A phenylalanine on a helix, next to a glycine-rich stretch of backbone, marks this site on the target, an NAD(P)(+)-arginine ADP-ribosyltransferase from Sar. The binder is a nanobody of 124 residues. Every structure and every effect on binding here is a computed estimate, and none is a measurement.

Target sequence: MLYTSNAIYKQLNTALRSEDRNKIKKYYPYLRLLFEALNRLPQQKRSLWRGIGVDLFDQYSVGSTITWWGVSSCTSDMQVAKNFMKGCGTACTFLTVNCKSAVDISKITFYGNEKESLLAPGTQLKVLNSSRKGKVAEITLEEVGRLVD

Starting nanobody: EVQLVESGGGLVRAGGSLRLSCAASLRSDELPFYAMGWFRQDPGKEREFVAAISLGDGITSYPDSVKGRFTISKDNARNAVYLQMNNLKPEDTAVYYCAVRPYEYTPYNNEKYWGQGTQVTVSS

Backbone model:
């Protein structure tokens, strides 16, 4: 049985975002095994949502391609992401992500009601639309590839 | 629970400068999962966003009212952020609050924390 917890998520993403390039290479066999296990779960083409606690408008220009280097947590329940945006209030970003390869982990996580899906490290996303609506950015992204298998 | 300590407020004449500091009780390996920022408030008014910075990739944001005059920066070694405020105007007078919040939503990390505030007063 595969579990996702805050400690595992942070530990993995800390390594993936490390300045020490050799430290990152040490985790590649683990990442491969982890995502081979996750890829046995259903992958779906669908819209997902994600809340970000900074304003990405100036960095996410329409037509540009963004790479998400960490493991990215999204939700298939728009209201979950909207609730995060309420708590954040201002200078935040509401992302709509049109995914091809996200893995639904809602049935194997402690937080099943959050309807969580994961995108693998190295996911490439094209910015389709970017606007400010009041005090927050609203950005639509489309998965277009992956740099790392 | 994250504790935040602001400092650097005070009285300054219009056109002057101040530098605010905020130290956070975060572990250094947690920093990439947070954004920090500054808000300000006069009595009886809502808090107004002033500046934010992602502690992971350093992305900053500002409202038009302070853009070009205020600069937020981070020092991850000290778990701190700074707000350099230049060309201050009487309208900038407020209590300035430091805040920390998740850089990204996850079911595991979704709470926001506030400091106690530091007074900035800009005289004509």

Residues are numbered sequentially along each chain, not by an antibody scheme. All mutations are in the binder, and each mutant is compared with the baseline, the best design so far.

## S61I

Binder Ser61, in CDR2, rests against target Asp55. Is S61I positive, negative or null for affinity?

Strongly negative, the prediction says, with no reliable binding pose. A branched, oily side chain probably makes a poor neighbour for a carboxylate that needs water or polar partners.

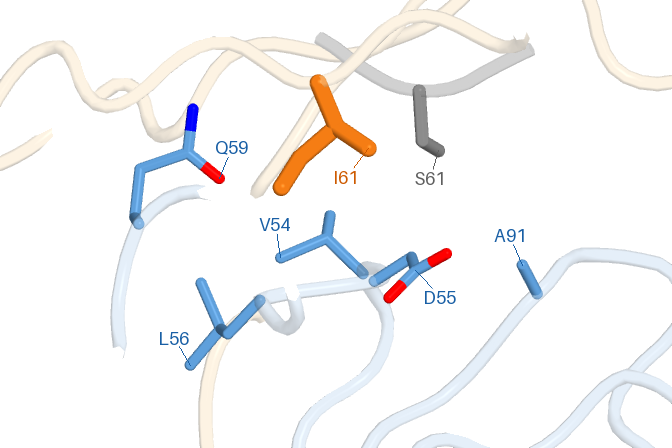
S61I near target Asp55, Leu56 and Gln59, with the old side chain gray, the new one orange and target residues blue. In every panel, a dashed line is a polar contact in that particular model; the text goes by what most predictions agree on, which may be fewer bonds.

## P102T

Binder Pro102, in CDR3, sits against target Phe84. Should the P102T mutant bind worse than the baseline?

Yes, it is predicted to be far worse, and its position on the target becomes uncertain. Proline restricts the backbone, so threonine may loosen the loop.

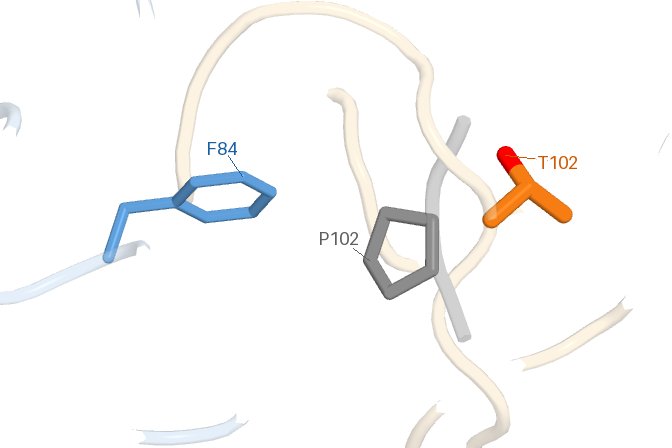
P102T beside target Phe84.

## E104Q

Binder Glu104, in CDR3, forms salt bridges with target Arg17 and Arg50 and a hydrogen bond to target Tyr9. How does E104Q alter recognition?

Predicted recognition worsens sharply, and no convincing complex emerges. Glutamine has much the same size and can still hydrogen-bond, which suggests that the arginines need the negative charge.

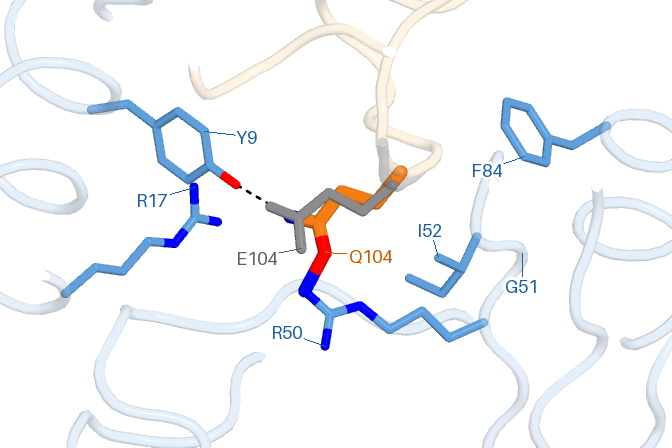
E104Q among target Tyr9, Arg17 and Arg50.

## Y103K

Binder Tyr103, in CDR3, lies on target Ile52 and Val54, and its backbone pairs with that of target Gly53. Would Y103K make the binder better?

Probably not; it looks far worse and cannot be placed with confidence. A flexible, charged lysine is presumably a poor substitute for a ring on this nonpolar patch.

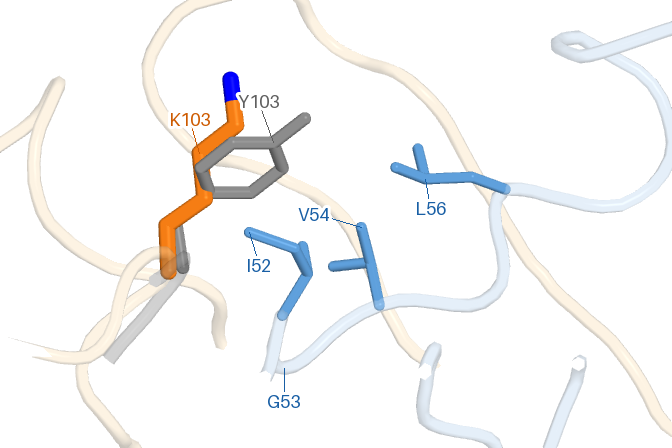
Y103K with target Ile52, Gly53 and Val54.

## T106L

Binder Thr106, in CDR3, touches target Tyr9. Does T106L raise affinity, lower it or leave it alone?

It is expected to lower it greatly, and the model settles on no dependable pose. Leucine may be too bulky here, or the loop may rely on threonine's branching and hydroxyl.

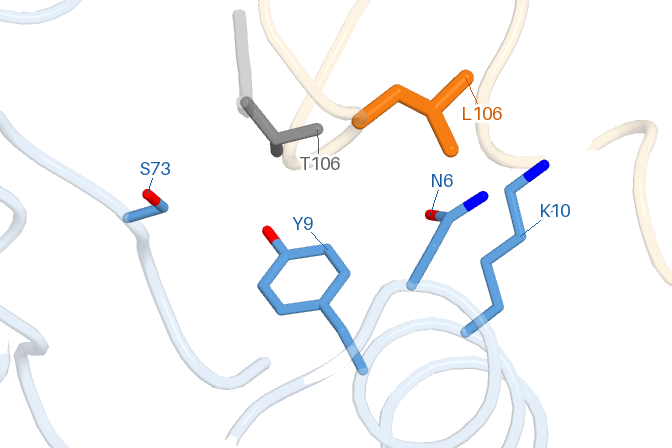
T106L laid onto the baseline pose, near target Asn6, Tyr9 and Lys10.

## F33L

Binder Phe33, in CDR1, meets Tyr9, Lys10 and Asn13 on a target helix. Should we expect weaker binding from F33L?

No, it is predicted to bind better. Leu33 keeps target Lys10 and Asn13 but leaves Tyr9. Binder Pro32 now reaches target Thr14 and Arg17, and binder Lys74 forms a salt bridge with target Glu19. The smaller side chain may let CDR1 settle more closely along the helix. F33L joins the baseline.

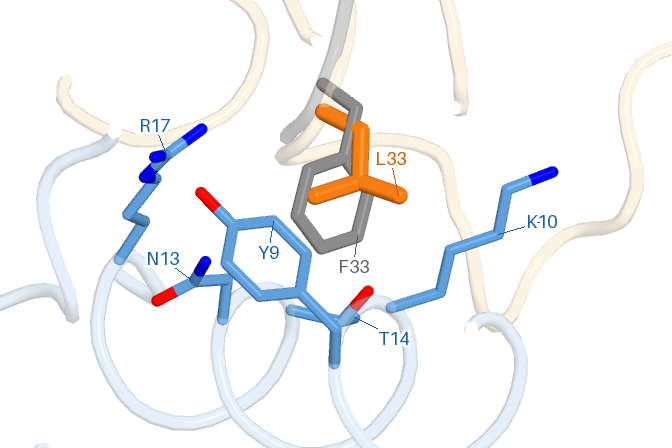
F33L against target Tyr9, Lys10 and Asn13.

## Y103K with Leu33

Binder Tyr103 is the CDR3 residue that covers target Ile52 and Val54 in the starting design. With Leu33 in place, what does Y103K do to recognition?

Modelled recognition again deteriorates badly, leaving no trustworthy pose. The change in CDR1 apparently cannot make up for the missing ring.

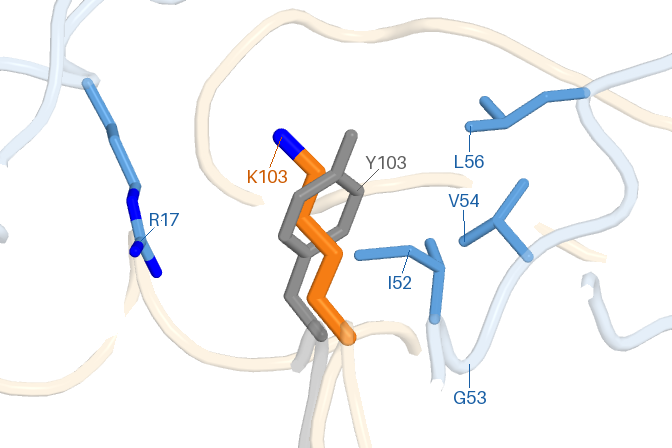
Y103K laid onto the baseline pose, beside target Ile52, Gly53 and Val54.

## D29E

Binder Asp29, in CDR1, hydrogen-bonds through its backbone to target Thr14. Would D29E improve the binder?

Probably not; it looks about the same. Glu29 makes the same bond, which plausibly does not depend on side-chain length. The baseline keeps Asp29.

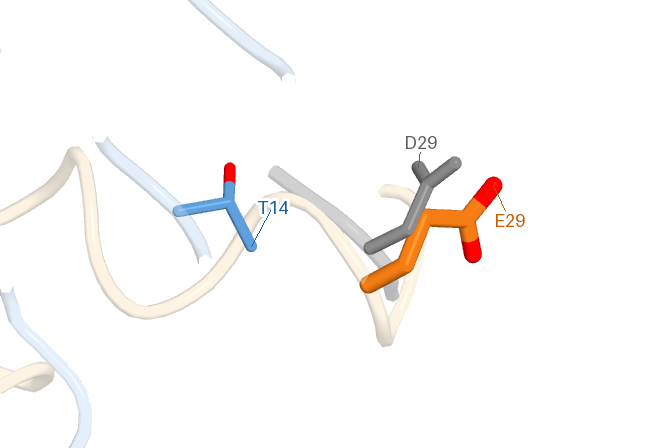
D29E next to target Thr14.

## R101A

Binder Arg101, in CDR3, hydrogen-bonds to the backbone of target Gly53, Cys88, Thr90 and Ala91, and lies against Gly53 and Cys88. Is R101A favorable, unfavorable or neutral for affinity?

Very unfavorable, as computed. Ala101 makes no lasting contact, and binder Glu104 loses its salt bridge to target Arg17, which instead meets binder Pro32, Ser54 and Tyr103. Arginine seems to anchor the loop by donating hydrogen bonds to backbone carbonyls that alanine cannot engage.

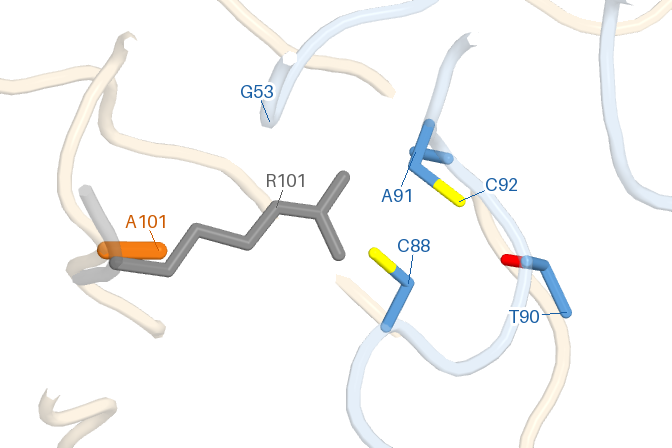
R101A with target Gly53, Cys88, Thr90 and Ala91.

## G56Q

Binder Gly56, in CDR2, only grazes target Arg17, Ser18 and Glu19. Should G56Q bind worse than the baseline?

Yes, worse in the prediction. Gln56 leans on target Arg17 and hydrogen-bonds to it, but binder Pro32 loses that arginine. Binder framework residues Phe39 and Glu46 also part from target Thr90 and Lys135, respectively. The added side chain may shift the whole nanobody, costing more than it gains.

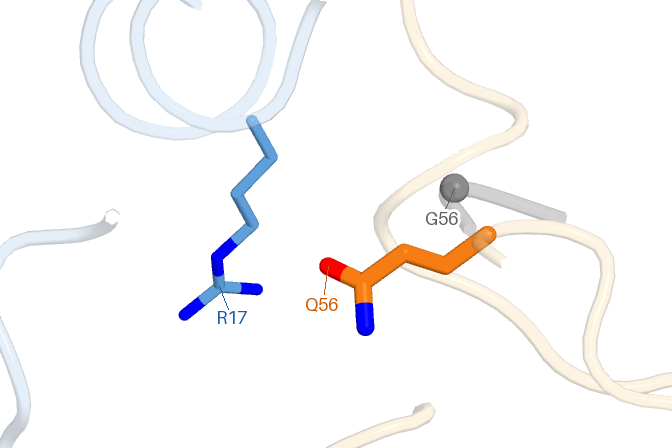
G56Q beside target Arg17.

## P102S

In the present baseline, binder Pro102 makes only glancing contact with target Gly53 and Phe84. How does P102S change recognition?

Recognition is predicted to suffer greatly, with no well-defined complex. Serine is small, so lost rigidity explains this result and the threonine one better than crowding does.

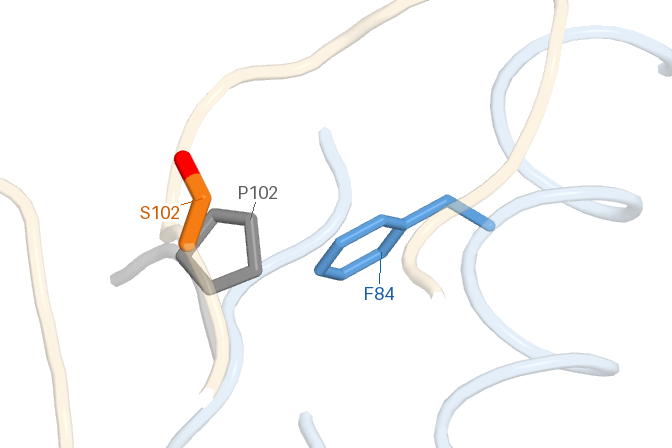
P102S laid onto the baseline pose, near target Phe84.

## S61L

Binder Ser61 now just brushes target Asp55. Would S61L make a better binder?

Probably not; it looks much worse, and the model cannot place it reliably. Leucine and isoleucine fare alike, suggesting that hydrophobic bulk is unwelcome here however it branches.

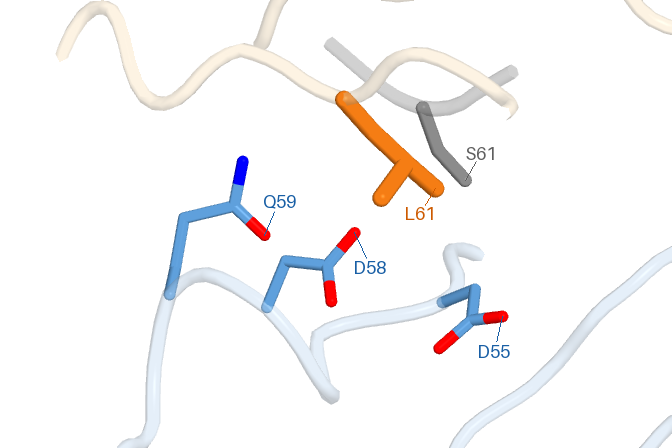
S61L near target Asp55, Asp58 and Gln59.

## P107R

Binder Pro107, in CDR3, nestles against target Tyr111, Glu114 and Glu116. Is P107R a gain, a loss or neither for affinity?

Neither, by the prediction. Arg107 forms a salt bridge with target Glu114 and touches Phe84 and Tyr111. Neighbouring contacts shift: binder Tyr105 gains packing on target Gly51 and Ile52 but loses its hydrogen bond to Glu114, and binder Tyr108 leaves target Tyr9. Gains and losses may cancel, and the mutation is not carried forward.

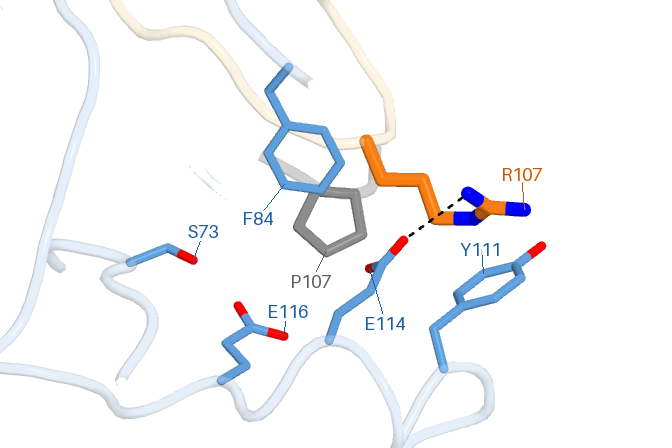
P107R among target Phe84, Tyr111, Glu114 and Glu116.

## P102E

Binder Pro102 still sits at the fringe of target Gly53 and Phe84. Is P102E likely to weaken binding?

Yes, predicted binding is far weaker, without a credible pose. Glutamate puts a charge near an aromatic ring, but the simplest explanation for all three replacements is that proline shapes CDR3.

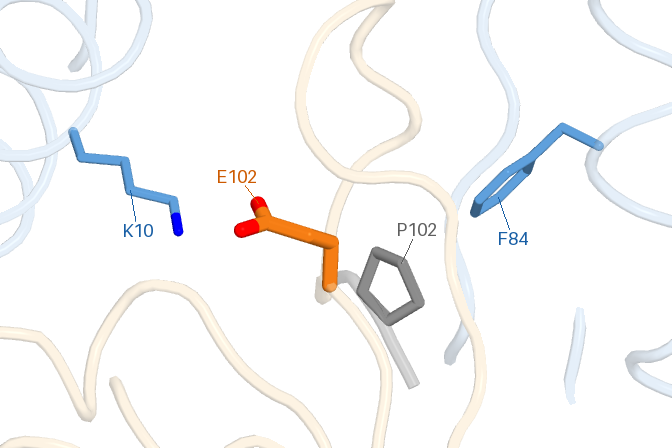
P102E with target Lys10 and Phe84.

## P107A

Binder Pro107 remains against target Tyr111, Glu114 and Glu116. How does P107A affect recognition?

Predicted recognition improves. Ala107 stays on target Tyr111 and Glu114 and adds a backbone hydrogen bond to Glu114, plausibly through the amide hydrogen that proline lacks. Binder Glu104 gains packing on target Arg50 and Ser73, while binder Tyr105 trades target Val80 and Glu114 for packing on Gly51, and binder Thr106 leaves target Tyr9. Arginine also has that amide hydrogen, so alanine's small size probably matters too. P107A joins F33L in the baseline.

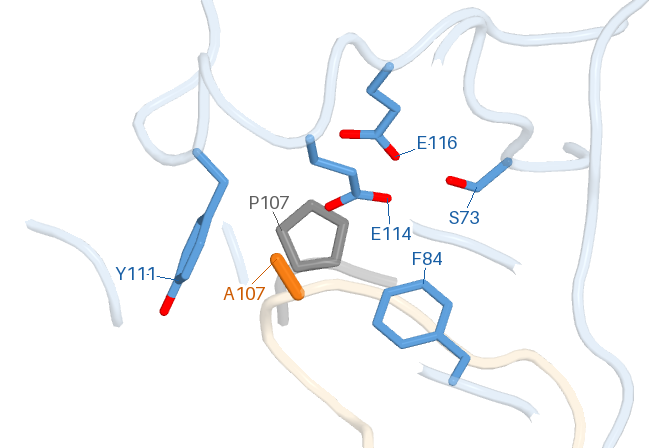
P107A among target Ser73, Tyr111, Glu114 and Glu116.

## Y105F

Binder Tyr105, in CDR3, pairs backbones with target Gly51 and fits against Gly51, Ile52, Gly53, Phe84 and Cys88. Would Y105F be an improvement?

Probably not; it looks worse. Phe105 keeps those contacts and adds target Met85 and Cys92. However, binder Arg101 loses its hydrogen bond to target Gly53 and its packing on Cys88, and binder Phe39 leaves target Thr90. Without its hydroxyl, the ring may sit differently and disturb the nearby arginine.

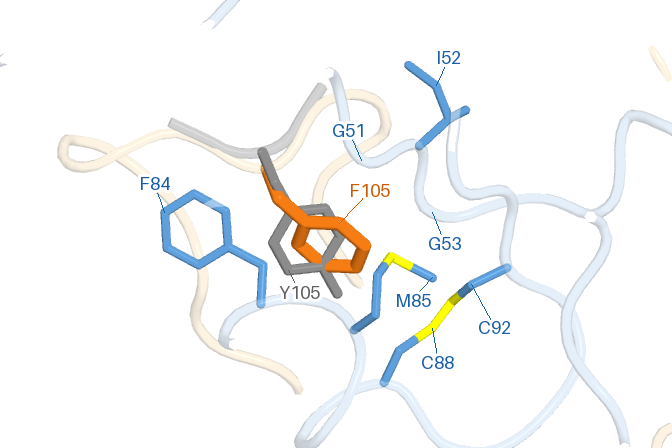
Y105F with target Gly51, Phe84, Met85, Cys88 and Cys92.

## I59K

Binder Ile59, in CDR2, rests on target Gln59. Is I59K positive, negative or null for affinity?

Strongly negative in the model, with the binding arrangement left uncertain. Lysine may pack less well than compact isoleucine, though this modest contact does not explain so large an effect.

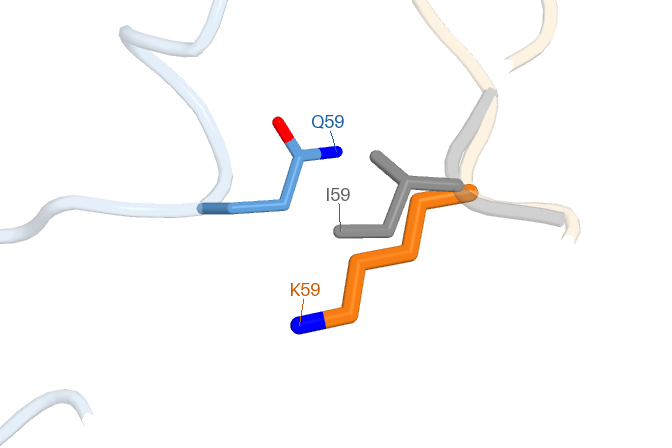
I59K laid onto the baseline pose, beside target Gln59.

## R101Y

Binder Arg101 hydrogen-bonds to the backbone of target Gly53, Cys88, Thr90 and Ala91, and leans on Cys88. Should R101Y bind less well than the baseline?

Yes, it is predicted to bind worse. Tyr101 touches target Gly53 but makes none of those hydrogen bonds. Binder Phe49 gains target Thr90, while binder Tyr105 and Lys112 lose target Cys88 and Gly87, respectively. Bulk alone apparently cannot replace arginine's hydrogen-bond donors, and Arg101 stays.

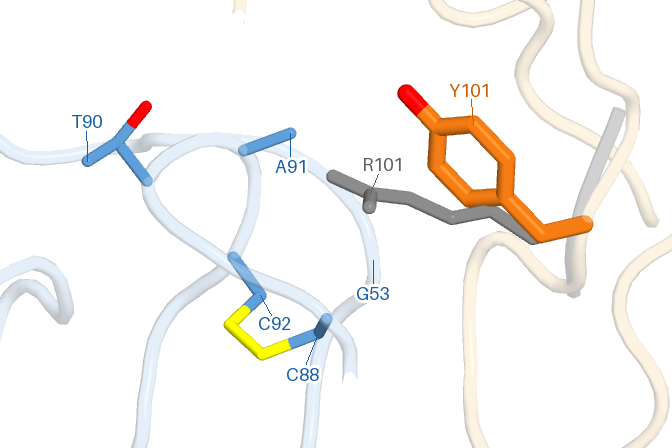
R101Y with target Gly53, Cys88, Thr90 and Ala91.

## What the target asks of a binder

The best design overall carries F33L and P107A. It is predicted to be far better than the starting nanobody, with a confidently modelled interface.

Final nanobody: EVQLVESGGGLVRAGGSLRLSCAASLRSDELPLYAMGWFRQDPGKEREFVAAISLGDGITSYPDSVKGRFTISKDNARNAVYLQMNNLKPEDTAVYYCAVRPYEYTAYNNEKYWGQGTQVTVSS

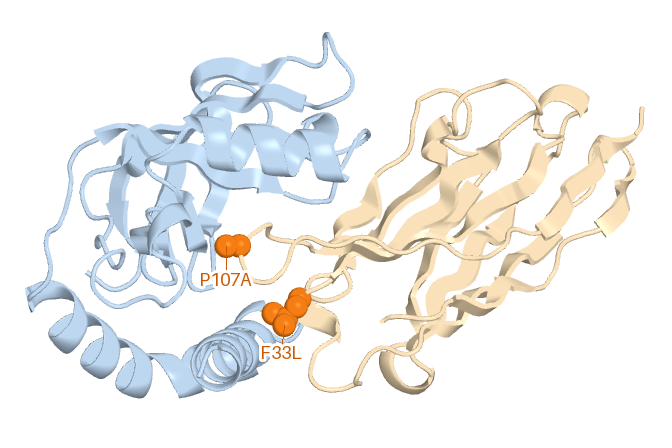
The whole final complex, with the target pale blue, the binder pale orange and the F33L and P107A side chains as orange spheres.

The predictions favor an interface carried by the binder's CDR3. They call for arginine at 101 to bond with the target backbone, proline at 102, probably for loop shape, and tyrosine at 103 over target Ile52 and Val54. They also favor a negative charge at binder position 104, facing target Arg17 and Arg50, tyrosine over phenylalanine at 105, and threonine over leucine at 106.

The predicted gains come from smaller side chains: leucine at binder position 33 against the target helix, and alanine at 107, whose backbone can bond to target Glu114. Binder position 29 accepts either acidic residue.

In CDR2, the predictions argue against glutamine at 56, lysine at 59 and large hydrophobic residues at 61. They also warn against treating a lightly contacting residue as free to change, or adding a local contact at the expense of established ones elsewhere.